# A helical minibinder against a Triparma tetratricopeptide repeat protein

The target is a tetratricopeptide repeat protein from Triparma, or possibly one domain of it, and the binder is an 80-residue minibinder.

Target sequence: MWKTRLQKKKADPKKVEIWDACAALGMACGFVGGFYDARRYYERAKEEYEEQLGHESEKALDATYSLTMSTGMSDGEIIEKLRDLLKTMERVLGEENVVTLETLNSLGCRLRTNGQFEEAKEVLERCLAEKMTVIGEDHKDTFASLANLGTVYVGLKNYEKALEYYERAFRRRGC

Starting binder: MKKPIKRIMKFFKKLIPYADEEAAKELIEMYDLLEEIMELLEKGDDDNEEEIEEILIEFAKKLFKFYKKNKKLLYIHKPD

Structure prediction before any mutation:
Amino acid sequence: MWKTRLQKKKADPKKVEIWDACAALGMACGFVGGFYDARRYYERAKEEYEEQLGHESEKALDATYSLTMSTGMSDGEIIEKLRDLLKTMERVLGEENVVTLETLNSLGCRLRTNGQFEEAKEVLERCLAEKMTVIGEDHKDTFASLANLGTVYVGLKNYEKALEYYERAFRRRGC
Amino acid sequence: MKKPIKRIMKFFKKLIPYADEEAAKELIEMYDLLEEIMELLEKGDDDNEEEIEEILIEFAKKLFKFYKKNKKLLYIHKPD
Repeated sequence: MWKTRLQKKKADPKKVEIWDACAALGMACGFVGGFYDARRYYERAKEEYEEQLGHESEKALDATYSLTMSTGMSDGEIIEKLRDLLKTMERVLGEENVVTLETLNSLGCRLRTNGQFEEAKEVLERCLAEKMTVIGEDHKDTFASLANLGTVYVGLKNYEKALEYYERAFRRRGC
Repeated sequence: MKKPIKRIMKFFKKLIPYADEEAAKELIEMYDLLEEIMELLEKGDDDNEEEIEEILIEFAKKLFKFYKKNKKLLYIHKPD
């Protein structure tokens, strides 16, 4: 009954910093196209964050997201993993949290490339609304969301709406 | 571990000409930390692990700080 409590005492701040270093290596490997190495480093960081901080900690959830985006899974598999992860993130971190929004955007883009345009629209409209609240309409990340929606509306064959979103996304750059 | 680090070092060196003075200094600092790790890896395995971990922790702090300030530089020159 009490055997498991003896093996899991590992809450050491220095130990968390080691796994932050592991995640940083994952990020750096991603920049240079080393996706196999990126996946290895993120997987190790995720496992250790889960052990030390819990499966629902922000660091564990962020590492899980990074790992999901680094694997060679199909779009359908990634979509399912992101849906599940997003439910946890929204409940635990909140809809306005930057990790949640990054995940929401990635889900929307994957739904779009997989041809699921109505759901992609719903997901990306939520993402845009939160970004407008948190960082404002004139932020580059908001412009990216507007452009993503334009592309979704092309997929829905609503070219009038697509043009409206693209004009909003690119008119700011011209100013 | 050597191959990924060498690729990252090469990327940082490539970025330096495009960086402003502050960003270039930070890139050089990160490059030097990775070079120190490479030297420790070439020496031998058994005694260096904690030292390598300490250097990696410092690298991580600098990389996250650099990323927050210089995202545009990283994405413009990202090889894929």

The site is mostly helical. On the target it runs from Glu17 and Ile18, across a shallow hydrophobic stretch where Ala21, Ala24 and Ala28 are flanked by Leu25 and Met27, to Phe31, Val32 and a short loop. Binder helix 3 lies along this stretch, while helix 1 and the C-terminal tail gather around the Phe31 end.

All structures and outcomes here are computational predictions, judged at the interface, rather than measurements. Each trial edits the best design so far, called the incumbent.

## The central helical face

Trial 1 combines M1L and L56Y. Binder Met1, at the N-terminus, only grazes target Tyr41, while Leu56 in helix 3 rests on target Leu25. There is reason to expect weaker binding from this pair, and it is dropped. The variant has no reliable pose. A tyrosine may fit poorly beside Leu25, but M1L could also contribute.

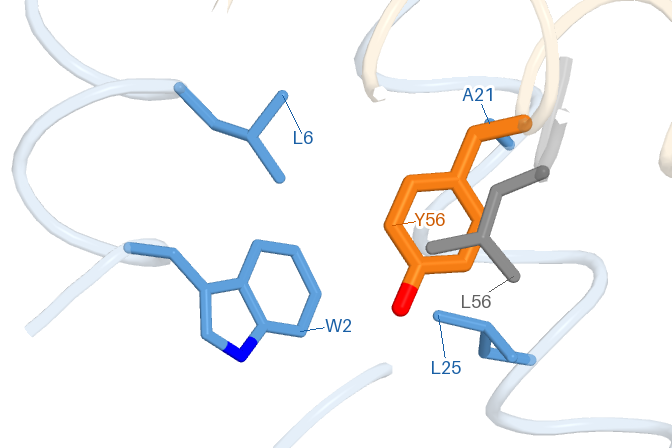
L56Y, with the old side chain in gray, the new one in orange, and target Trp2, Leu6, Ala21 and Leu25 in blue. The close-ups each come from a single predicted structure, whose polar contacts are dashed; the text follows the consensus of the predictions, so the two can differ.

Trial 2 makes L56N and L63R, replacing the helix 3 leucines that meet target Leu25 and the Ala24–Met27 patch, respectively. Predicted affinity falls steeply, and no convincing complex emerges. Putting an amide and a charge against nonpolar surface probably costs hydration with little in return.

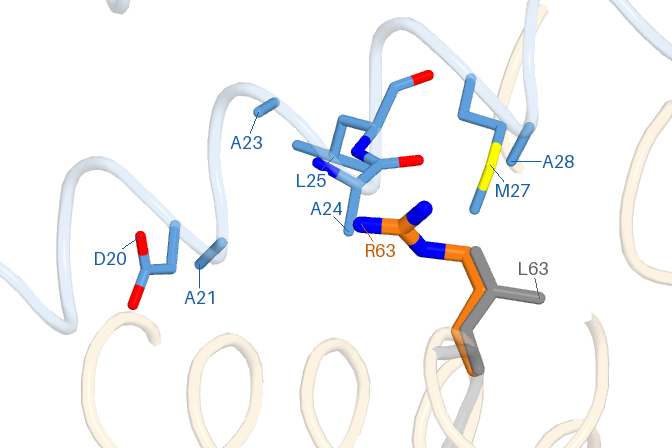
L63R laid onto the earlier pose, near target Ala24, Met27 and Ala28.

Trial 3 pairs I8T in helix 1 with F64I in helix 3. Binder Ile8 sits on target Ala28, and Phe64 covers target Ala24 and Met27. Modelled binding is far worse than the incumbent's. The pose becomes uncertain, perhaps because this interface cannot afford to have two hydrophobic contacts trimmed at once.

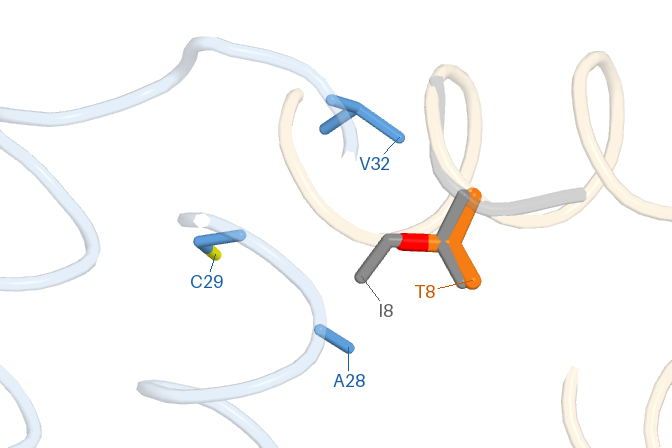
I8T laid onto the earlier pose, with target Ala28, Cys29 and Val32.

Trial 4 returns to the leucines over target Leu25, Ala24 and Met27 with L56W and L63Q. Swapping these in is predicted to leave a much weaker binder, so the starting design stays. Again there is no dependable pose. Bulk at position 56, polarity at 63, or both could be responsible.

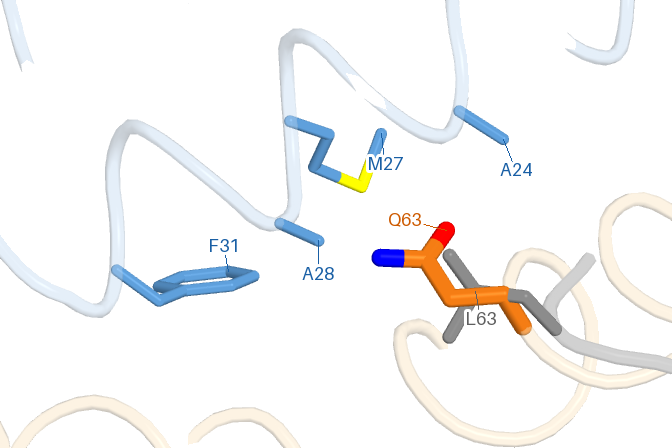
L63Q, with target Ala24, Met27, Ala28 and Phe31.

Trial 5 is A60G alone, removing the helix 3 methyl group that presses on target Ala21. We can expect much stronger binding, and this becomes the incumbent. Gly60 only brushes target Ala21 and Ala24, while binder Glu53 gains a contact with target Ile18. Glycine usually costs a helix some stability, so I suspect that the space it frees lets the two helices seat together better.

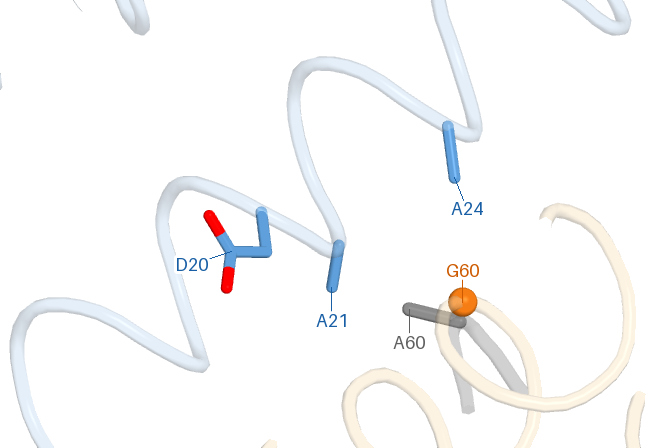
A60G opposite target Asp20, Ala21 and Ala24.

Trial 6 alters two helix 3 aromatics with F64I and Y67F. Binder Phe64 now covers target Ala23, Ala24 and Met27, and Tyr67 spans target Met27 and Phe31. Computed affinity is essentially flat, and neither edit is kept. Ile64 retains only Ala24, Phe67 keeps both partners, and binder Pro4 picks up target Tyr41. The tyrosine hydroxyl looks dispensable, although the edits could be offsetting each other.

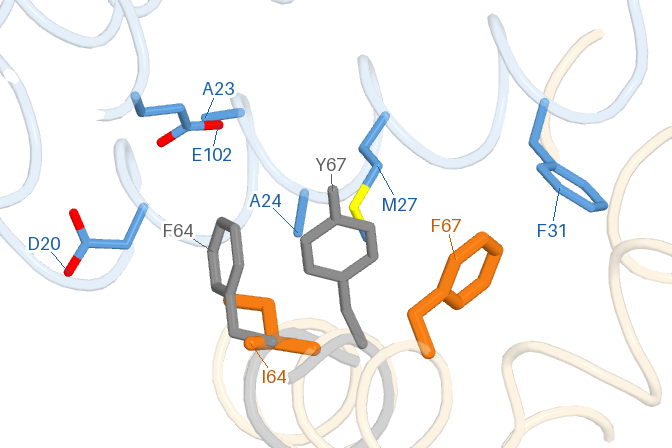
F64I and Y67F, with target Ala23, Ala24, Met27 and Phe31.

Trial 7 tries I8M, where the binder's isoleucine touches target Ala28 and Val32. Predicted binding is far poorer than the incumbent's. With no trustworthy pose to inspect, I can only infer that a long, flexible methionine suits this spot less than a compact, β-branched residue.

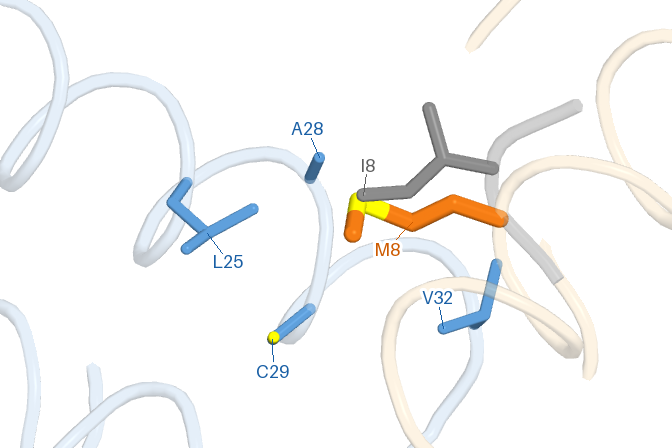
I8M near target Leu25, Ala28, Cys29 and Val32.

Trial 8 is L63I, at a binder leucine lying against target Ala24, Met27 and Ala28. The swap is expected to weaken binding and is discarded. Ile63 holds Ala24 and Met27 but loses Ala28. Since the two isomers are similarly hydrophobic, the shape of the side chain probably matters here.

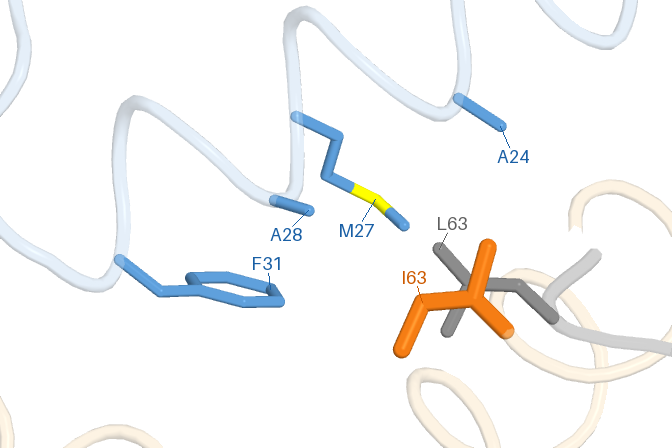
L63I, with target Ala24, Met27, Ala28 and Phe31.

Trial 9 combines I37V and F59W. Binder Ile37, in helix 2, makes no lasting target contact, and Phe59 in helix 3 just reaches target Leu25. There are grounds to expect stronger binding, and both edits carry forward. Val37 remains out of contact, whereas Trp59 spreads over target Ala24, Leu25 and Ala28. The broad indole covering these small alanines is the likely explanation, though it is never tested alone.

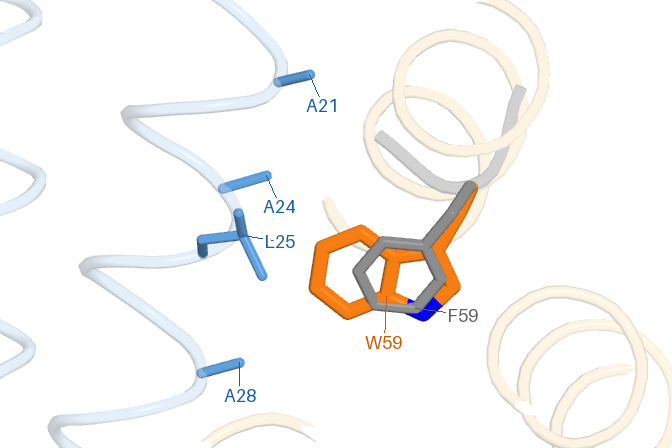
F59W, with target Ala21, Ala24, Leu25 and Ala28.

## The tail and the rim

Trial 10 edits both ends of the binder with M1E and K78V. Met1 skims target Tyr41, and Lys78 in the tail leans on target Phe31. Predicted affinity goes down, so the incumbent stands. Glu1 still skims Tyr41, but Val78 finds no steady partner, and binder Pro79 loses target Val32. A loosened tail may outweigh a new backbone hydrogen bond from binder Lys68 to target Lys140, although M1E cannot be excluded.

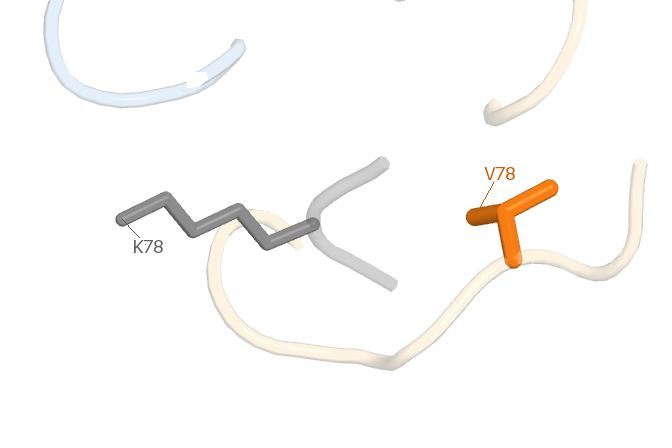
K78V, with the old binder laid onto the new pose and no target residue near enough to draw.

Trial 11 reverses a charge in helix 3 with K69E, at a lysine with no persistent target contact. Modelled binding is on par with the incumbent's, and the edit is not kept. Glu69 comes just within reach of target Lys140, and the backbone hydrogen bond from binder Lys68 reappears. Such a glancing charge pair is probably too exposed to water to add much.

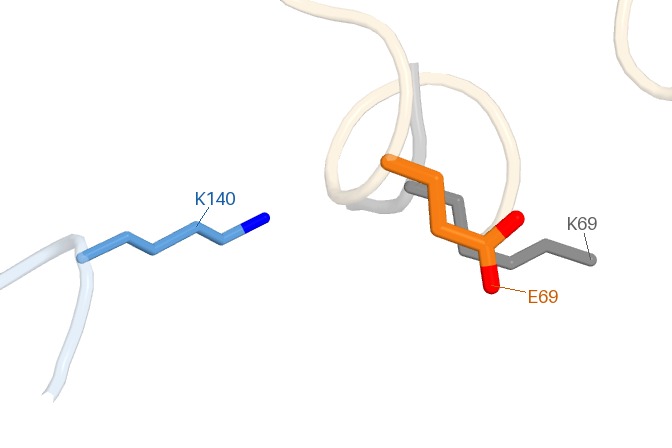
K69E beside target Lys140.

Trial 12 replaces two binder prolines through P17K and P79V. Pro17 in helix 1 has no regular target partner, while Pro79 in the tail rests on target Val32. The swaps are predicted to give a stronger binder, which becomes the incumbent. Lys17 stays out of contact. Val79 touches target Val32 and Gly33 and forms a backbone-to-backbone hydrogen bond with Phe31, and binder Arg7 regains its original hydrogen bond to the Val32 backbone. Valine supplies the amide hydrogen that proline lacks, which plausibly fastens the tail, but P17K may share the credit.

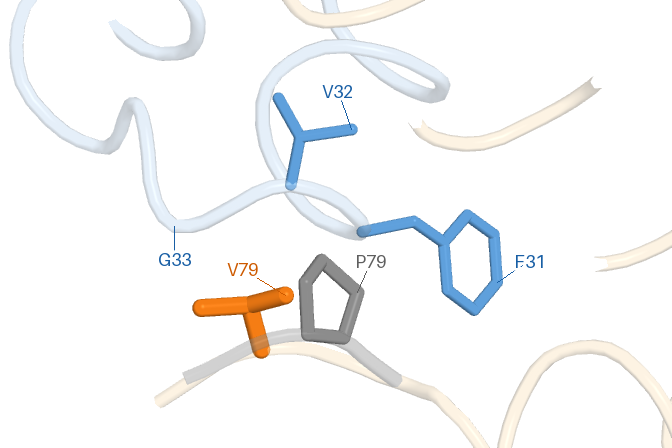
P79V, with target Phe31, Val32 and Gly33.

## Helix 1 and the cluster around target Phe31

Trial 13 takes I8T by itself, with binder Ile8 resting on target Ala28. The expectation is for neither stronger nor weaker binding, so isoleucine stays. Thr8 keeps Ala28, and binder Pro4 gains target Cys29. Threonine's β-branched shape may be enough here, suggesting that the loss in trial 3 depended on the accompanying edit or the earlier background.

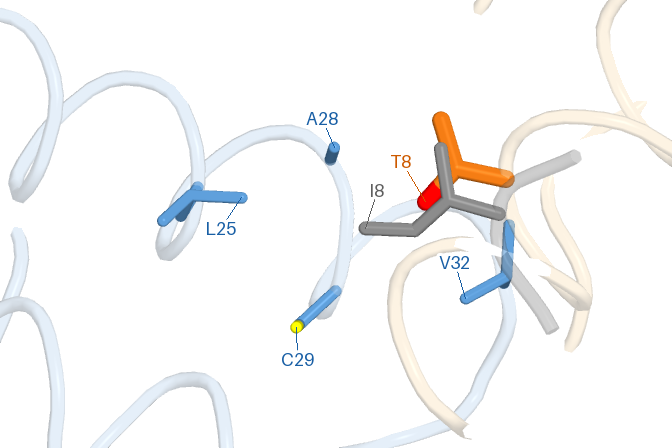
I8T, with target Leu25, Ala28, Cys29 and Val32.

Trial 14 shortens the same isoleucine over target Ala28 with I8V. Computed affinity holds about level, and the incumbent is unchanged. Val8 touches both Ala28 and Val32 of the target. Taken with threonine and methionine, this points to compact shape mattering more than hydrophobicity at position 8.

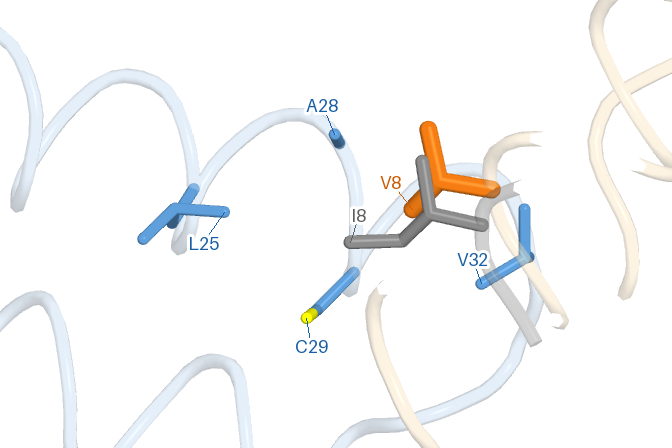
I8V, with target Leu25, Ala28, Cys29 and Val32.

Trial 15 makes L74Y late in helix 3, where the leucine sits against target Phe31. Binding is predicted to be far worse than the incumbent's. Tyr74 makes no stable contact, binder Tyr75 and Lys78 both lose Phe31, and distant Glu53 loses target Ile18. The larger ring may not fit the cluster, shifting the whole helix.

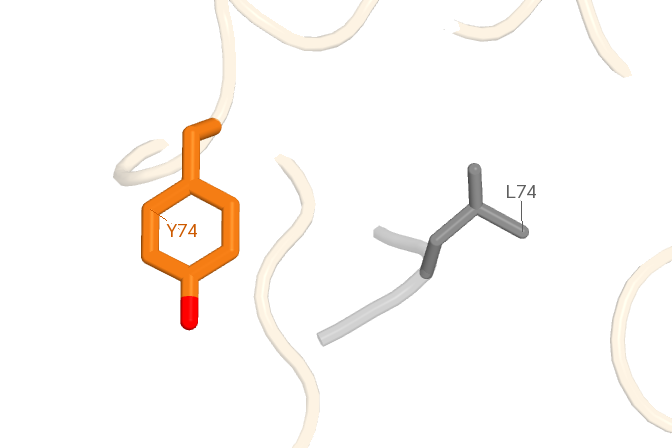
L74Y, with the old binder laid onto the new pose and no target residue within drawing range.

Trial 16 combines F11Q and V79A. Binder Phe11 in helix 1 covers target Phe31 and Val32, while Val79 bonds to the Phe31 backbone and touches Val32 and Gly33. These swaps are expected to leave a far weaker binder, and they are dropped. No pose can be assigned with confidence. Alanine could still make the backbone bond, so I suspect the lost aromatic ring more, but the edits are not separated.

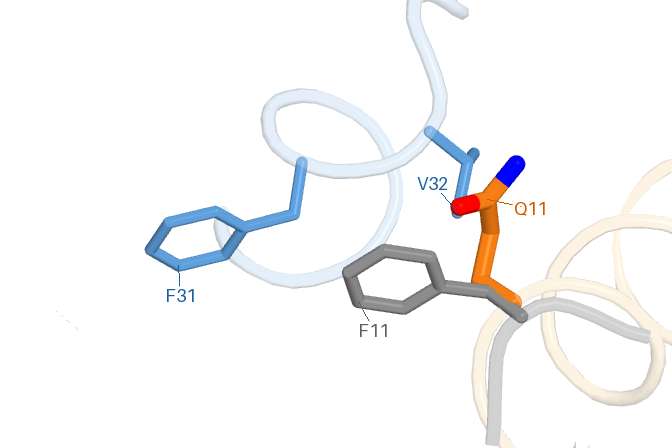
F11Q laid onto the earlier pose, with target Phe31 and Val32.

## The interface as a whole

The best design comes from trial 12 and carries P17K, I37V, F59W, A60G and P79V. It is predicted to bind far better than the start, and its interface is modelled with confidence.

Final binder: MKKPIKRIMKFFKKLIKYADEEAAKELIEMYDLLEEVMELLEKGDDDNEEEIEEILIEWGKKLFKFYKKNKKLLYIHKVD

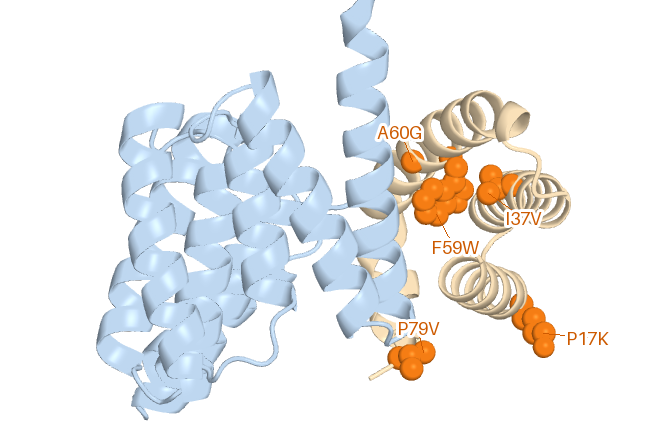
The final complex, with the target in pale blue, the binder in pale orange and side chains that differ from the start as orange spheres.

The predictions favor a close, hydrophobic fit along the target's alanine-rich face. On binder helix 3 that means glycine at 60, the clearest single gain, together with leucine at 63 and probably a broad aromatic at 59. Positions 64 and 67 appear to accept some hydrophobic alternatives. At one end, binder Glu53 and Ile57 meet target Ile18, and Lys61 forms a salt bridge with target Glu17, though none of these is varied.

At the other end, the models favor enclosing target Phe31 and Val32 with binder Phe11, Tyr67, Leu74, Tyr75 and the long side chain of Lys78. They also favor a compact β-branched residue at 8 and, apparently, a residue at 79 whose backbone can donate a hydrogen bond. They argue against methionine at 8 and tyrosine at 74. On the less direct evidence of paired edits, they also discourage replacing Leu56, shortening Lys78, or putting polar side chains at 11 and 63, where the target offers nonpolar surface.